Interviewer: The target is a carrier domain-containing protein from Pseudomonadota.

Target sequence: MTTLSSPAEANAKLEREVAQLMVSALNLEVAPESIQADSELYGDGLGLDSIDILEIALVVSKQYGIQMKTEGEDNFAIFKSLRSLSAYIAEKRTK

Starting minibinder: SRRRRYRERYEERRERPSRLDEEYGLSPEESYKFFYESQMLYADGEITREEFLENLKKAYGVSDEYDDIVNFAIEIFERMLQ

Modelled complex:
């Protein structure tokens, strides 16, 4: 569902959806709203590792109809934060 | 250490299977073996990148159409080692 309020509001709504998806898929012990959009998903942020990123990529691909077969030159940047991941989804989603 | 952290997370996952395990996944013990051992063996240079790729696909029950996603995750792992 796309609103007409503003791009920032549409992005924030998608960020909340993706946060909920990540918490559910990884069965994390955190509230989705506690995930700061600009914090790194790996390292000092959420502390996710490469396997966590793989699982997120798989569920995102299935949920939003994204085929990650194209370039991928920015793969590390895509999964850097909730914000970057959500922006990528907004650009590439087919459903 | 990073190895101990990976082992602890893997044991957590065995108690709560992911939504992706049911179609092609291994048994919990097989998944633990391929997941934990493959990461440590690859980080130590004892298996090739292609062997690591195959092990991840088997552990998560994904077909060749997901190779780009799995290779992407391996690239992330490689950069996190730095």
């Amino acid at each position: 569902m796309t609103t007409l309020s503003s791009p920032a509001e549409a992005n924030a709504k998608l960020e909340r959806e993706v946060a909920q998806l990540m918490v559910s898929a990884l069965n994390l012990e955190v509230a989705p709203e506690s995930i700061q959009a600009d914090s790194e998903l790996y390292g000092d942020g959420l502390g996710l590792d490469s396997i966590d990123i793989l699982e997120i990529a798989l569920v995102v691909s299935k949920q939003y109809g994204i085929q990650m077969k194209t370039e991928g030159e920015d793969n590390f940047a895509i999964f850097k934060s909730l914000r970057s991941l959500s922006a990528y989804i907004a650009e590439k989603r087919t459903k | 250490s990073r190895r101990r952290r990976y082992r602890e997370r893997y044991e957590e996952r065995r108690e709560r299977p992911s939504r992706l395990d049911e179609e092609y996944g291994l048994s919990p013990e097989e998944s633990y073996k391929f997941f934990y051992e493959s990461q440590m063996l690859y980080a130590d240079g004892e298996i090739t990148r292609e062997e690591f790729l195959e092990n991840l696909k088997k552990a998560y029950g994904v077909s060749d159409e997901y190779d780009d996603i799995v290779n992407f995750a391996i690239e992330i792992f490689e950069r996190m080692l730095q």

Designer: All structures and binding effects here are computed predictions, not laboratory measurements.

Interviewer: True or false: the binder mutation Y60→M would cost some binding.

Designer: False; predicted binding is retained. Methionine gives up tyrosine's contact with target I51 and hydrogen bond to E55, but still rests against L54 and E55, which may suffice. The starting design remains our reference, the best so far.

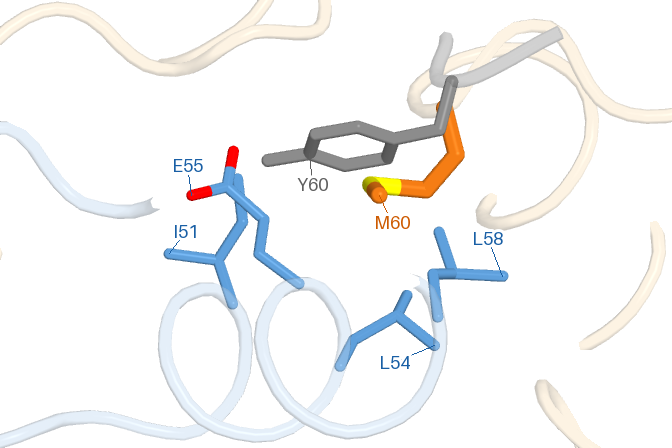
Y60→M, with the old side chain gray, the new one orange, and target I51, L54, E55 and L58 blue. Only one of the repeated predictions is pictured each time, with dashes for its possible hydrogen bonds; only those that persist from model to model count as bonds in the text.

Interviewer: Assess whether F72→L with A73→M damages binding.

Designer: It doesn't; modelled binding is stable. These helix 5 residues stay hydrophobic and keep their partners, with leucine adding target M68 and methionine adding S50. That brings no evident advantage, so neither is kept.

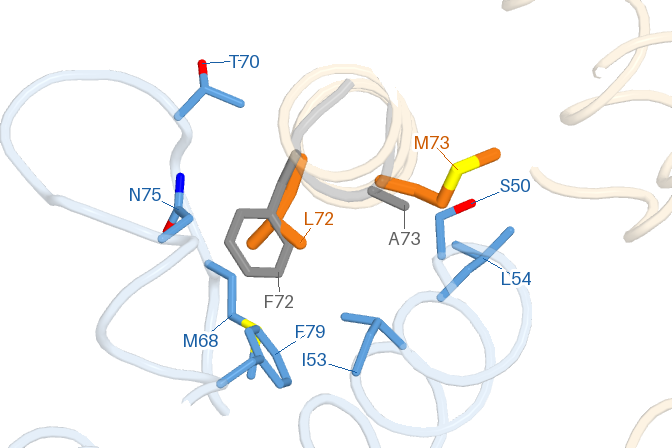
F72→L and A73→M near target S50, L54, M68, N75 and F79.

Interviewer: Would the L53→F, A73→E candidate bind less well than the reference?

Designer: Yes, less well, by prediction. Binder position 53 has no steady target contact either way. Glutamate puts a charge against hydrophobic target L54, a plausible penalty, though the phenylalanine could also disturb the binder's own packing.

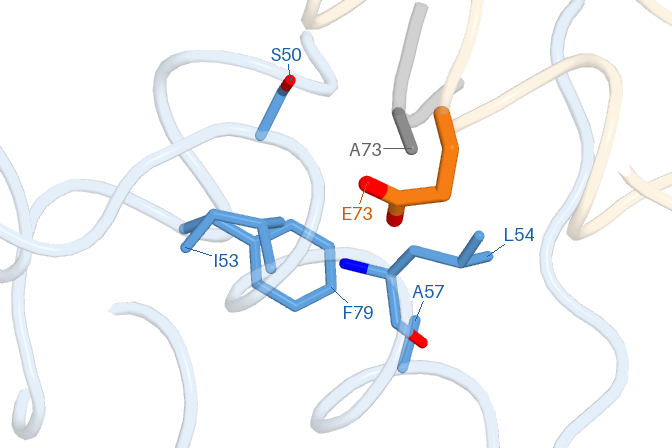
A73→E near target I53, L54 and A57.

Interviewer: Does F35→H with I69→W make it bind better?

Designer: No, predicted binding stays about the same. Histidine keeps the contact with target I51. Bulky tryptophan trades target L58 for A57, S61, M68 and F79, while contacts farther along helix 5 disappear, perhaps cancelling any benefit.

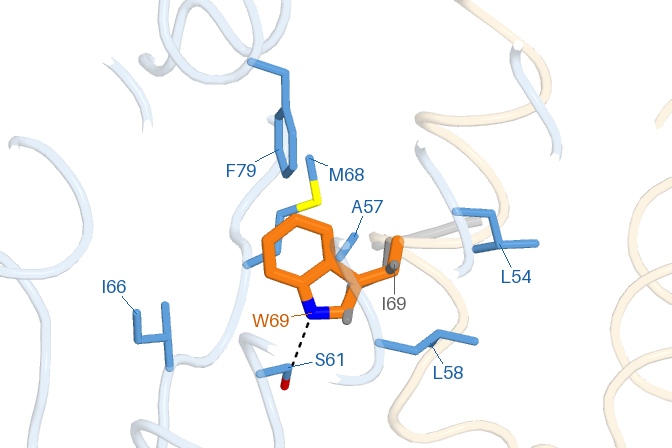
I69→W among target A57, L58, S61, M68 and F79.

Interviewer: True or false: Q39→N would weaken binding.

Designer: False; binding is expected to hold. The shorter helix 3 amide loses its hydrogen bond to target S50 and only grazes I51, suggesting that bond is dispensable here.

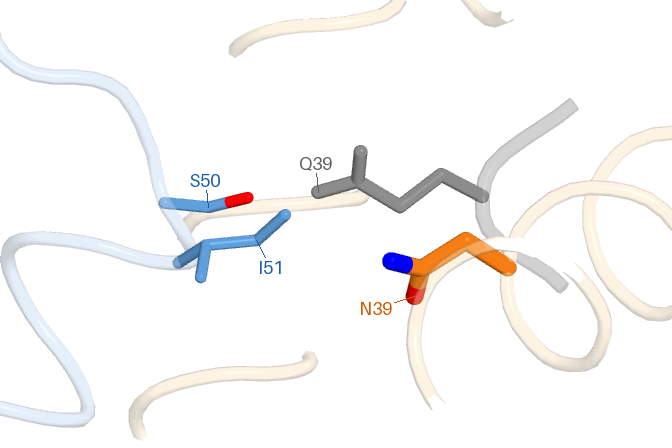
Q39→N beside target S50 and I51.

Interviewer: Assess whether Y6→R with L20→Y harms binding.

Designer: It doesn't; computed binding is similar, although the binder shifts position. Arginine brushes target E55 from a previously unengaged site, and tyrosine exchanges leucine's faint contacts with target E55 and V59 for packing against L58. The reference stands.

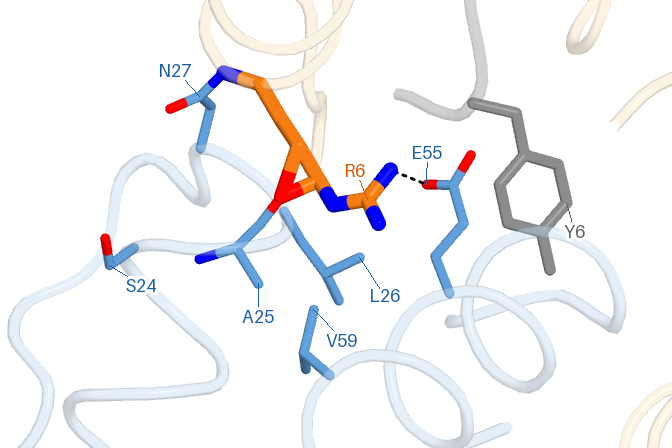
Y6→R near target L26 and E55, with the old binder laid onto the new pose.

Interviewer: Would R19→A with F72→I bind less well?

Designer: No, it is predicted to bind better, and becomes the reference. In helix 2, arginine only skims target A25, whereas alanine nestles against it with a backbone-to-backbone hydrogen bond. Isoleucine keeps target N75 and swaps F79 for M68, K69 and T70. Binder R16 also gains a salt bridge to target E29. Smaller side chains may permit a closer fit, but neither mutation can take sole credit.

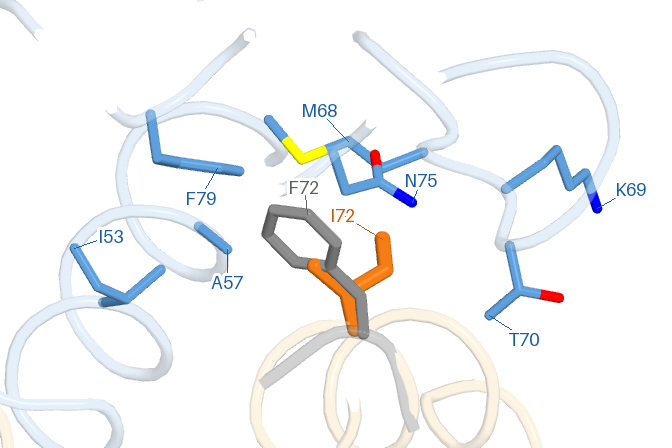
F72→I among target M68, K69, T70, N75 and F79.

Interviewer: Quick question: does R9→K with F35→Y improve binding?

Designer: No, modelled binding hardly changes. In helix 1, lysine keeps arginine's salt bridge to target D52 but loses D49. Tyrosine adds hydrogen bonds to target S50 and the I51 backbone, while bonds to E55 vanish elsewhere. Gains and losses may balance.

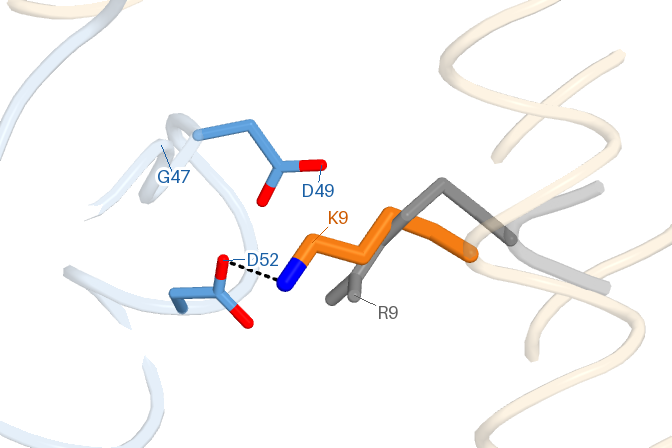
R9→K near target D49 and D52.

Interviewer: True or false: S18→N would cost some binding.

Designer: False; predicted binding is retained. This loop serine touches target L26 and hydrogen-bonds to E55. Asparagine does neither, so those contacts appear optional.

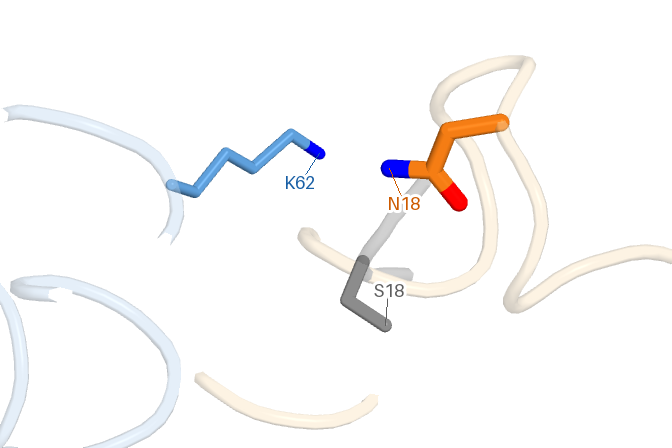
S18→N and target K62, with the old binder laid onto the new pose.

Interviewer: Assess whether Q39→M with R79→Y damages binding.

Designer: It does; predicted binding suffers. Methionine lies against target I51 but loses the S50 hydrogen bond. Tyrosine keeps target F76 but cannot replace arginine's salt bridge to D74. Since Q39→N sheds the same hydrogen bond harmlessly, the salt bridge is the likelier cause, though it isn't isolated.

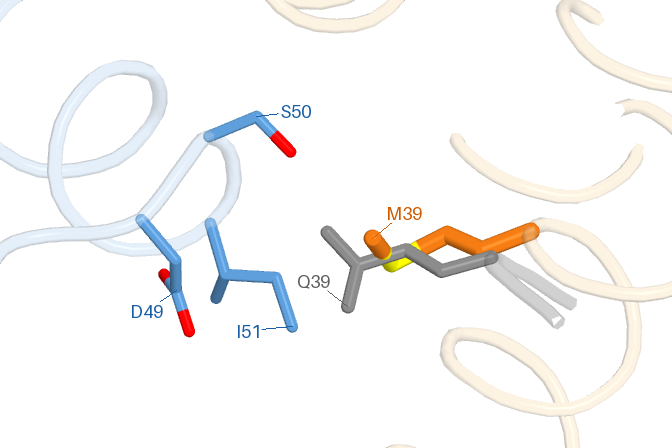
Q39→M beside target D49, S50 and I51.

Interviewer: Would I72→S with A73→Y bind less well than the reference?

Designer: Yes, far less well, by prediction. Serine hydrogen-bonds to target N75 but abandons M68, K69 and T70. Tyrosine reaches target S50 and may crowd L54, where alanine fits. Salt bridges to target D52 and E29 also disappear.

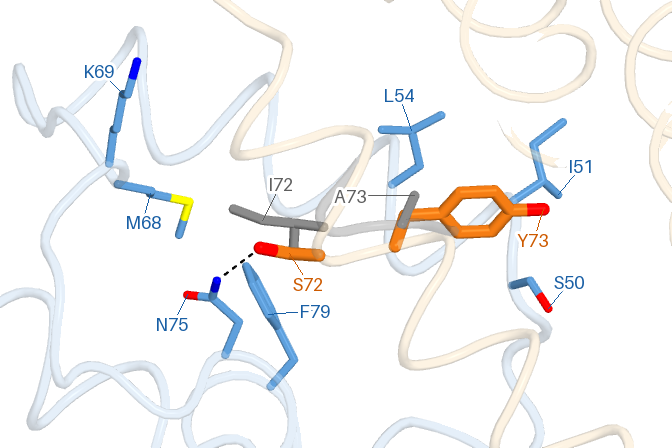
I72→S and A73→Y near target S50, L54, M68 and N75.

Interviewer: Does S18→V with L20→H strengthen binding?

Designer: No, computed binding stays about level. Both positions disengage, including leucine's packing against target E55, L58 and V59. Binder Y32 gains target I51, and binder D21 no longer sits near the like-charged target E55, which may compensate.

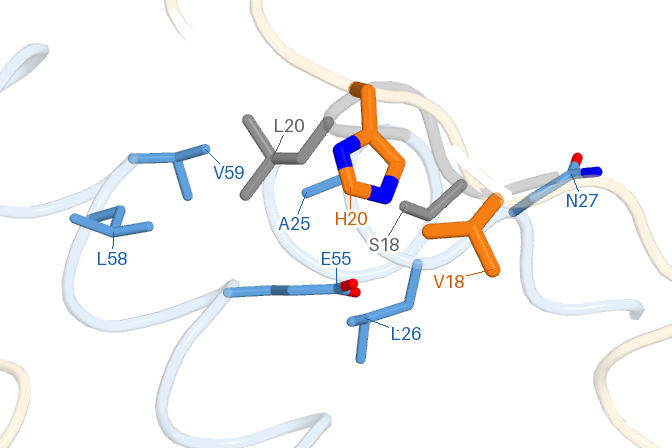
S18→V and L20→H near target L26, E55, L58 and V59.

Interviewer: True or false: A19→V with D68→V would weaken binding.

Designer: False; binding is expected to hold. Binder position 19 lets go of target A25, and position 68 trades its salt bridge to target K69 for simple packing. Binder Y36 gains a hydrogen bond to target D49, but the contacts don't fully explain the tolerance.

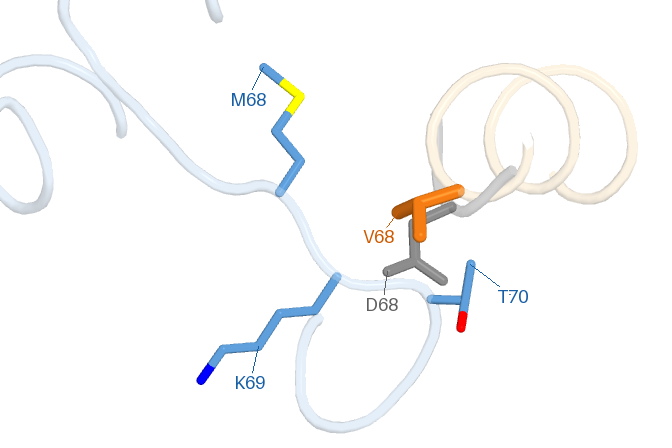
D68→V beside target M68, K69 and T70.

Interviewer: Assess whether F35→M harms binding.

Designer: It doesn't; predicted binding improves, making this candidate the reference. Methionine loses phenylalanine's contact with target I51, but its helix 3 neighbour Y36 now settles against target I51 and D49, hydrogen-bonding to the latter. Removing the ring may help that neighbour fit.

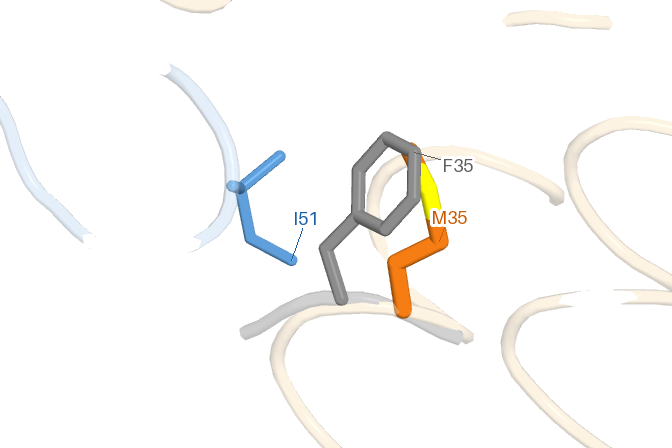
F35→M beside target I51.

Interviewer: Would D21→I with M35→A bind less well?

Designer: No, it is predicted to bind far better, and both mutations are carried forward. Neither old residue has a steady contact, whereas alanine sits against target I51 and isoleucine grazes E55. Binder R16 gains hydrogen bonds to target N27. Less bulk and less negative charge near an acidic surface could both help, but their shares are unknown.

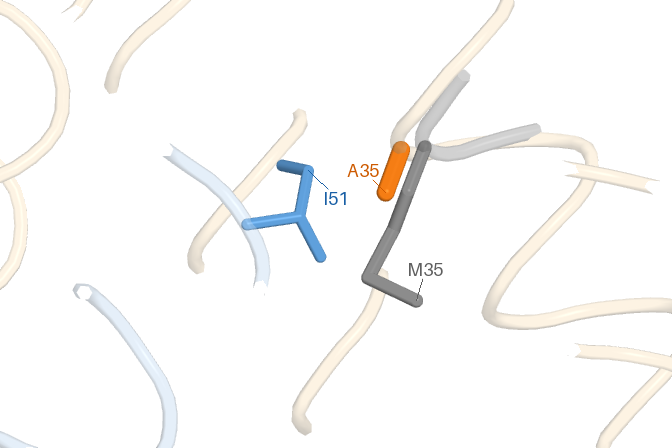
M35→A beside target I51.

Interviewer: Quick question: does R9→E with F77→I improve binding?

Designer: No, modelled binding is far worse, and the pose shifts. Isoleucine preserves the contact with target S50, but glutamate forfeits the salt bridges to D49 and D52. Repulsion from those aspartates is a likely contributor.

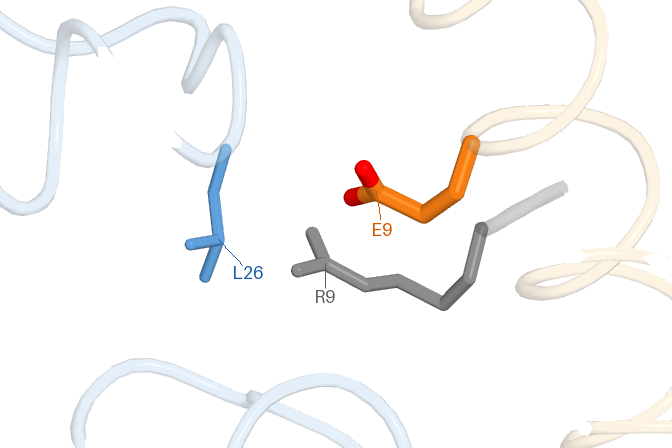
R9→E and target L26, with the old binder laid onto the new pose.

Interviewer: True or false: A19→P with A73→Q would cost some binding.

Designer: True, and the predicted loss is large. Proline lacks a backbone amide hydrogen, and binder positions 19 and 20 both lose their backbone bonds to target A25. Glutamine puts a polar group against target L54. Either could matter, although A19→V loses its A25 bond without evident harm.

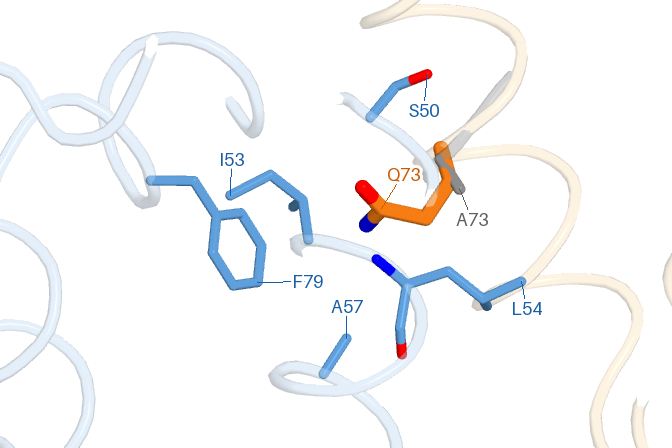
A73→Q near target I53, L54 and A57.

Interviewer: Assess whether E23→H with M80→I damages binding.

Designer: It does; computed binding falls sharply. Histidine loses helix 2's salt bridge to target K62. Branched isoleucine keeps target Y42 but lacks methionine's reach to D49, and binder R9 loses that aspartate too. Either mutation could be responsible.

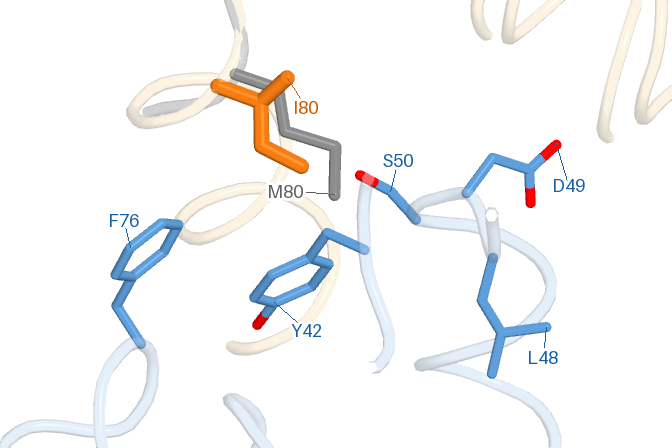
M80→I near target Y42 and D49.

Interviewer: Which candidate ranks best overall?

Designer: The one carrying R19→A, D21→I, F35→A and F72→I relative to the start. It is predicted to bind far better than the starting design, with a confidently modelled interface.

Its sequence: SRRRRYRERYEERRERPSALIEEYGLSPEESYKFAYESQMLYADGEITREEFLENLKKAYGVSDEYDDIVNIAIEIFERMLQ

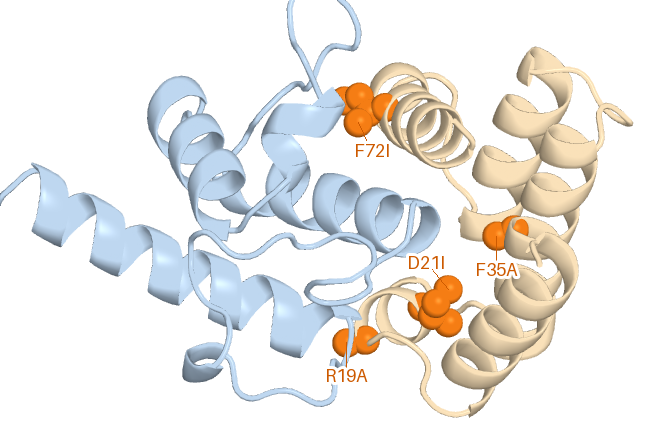
The whole complex, with the target pale blue, the binder pale orange and side chains differing from the start as orange spheres.

Interviewer: What does this target want from a binder?

Designer: The predictions favor a hydrophobic helix 5 face, with binder I69, I72, A73, I76 and M80 covering target Y42, I53, L54, L58, M68 and F79. Around it they favor complementary charges: binder R9 with target D49 and D52, binder E23 with target K62, and binder R79 with target D74. Alanine suits binder position 19, against target A25, and position 35, beside target I51, while position 21 appears to suit an uncharged residue.

The warnings all come from paired mutations, so they are tentative. In the binder, avoid an acid at 9, proline at 19, a small polar residue at 72, and polar or aromatic bulk at 73, where flexible methionine is tolerated. Keep the charges at 23 and 79, and a long side chain at 80.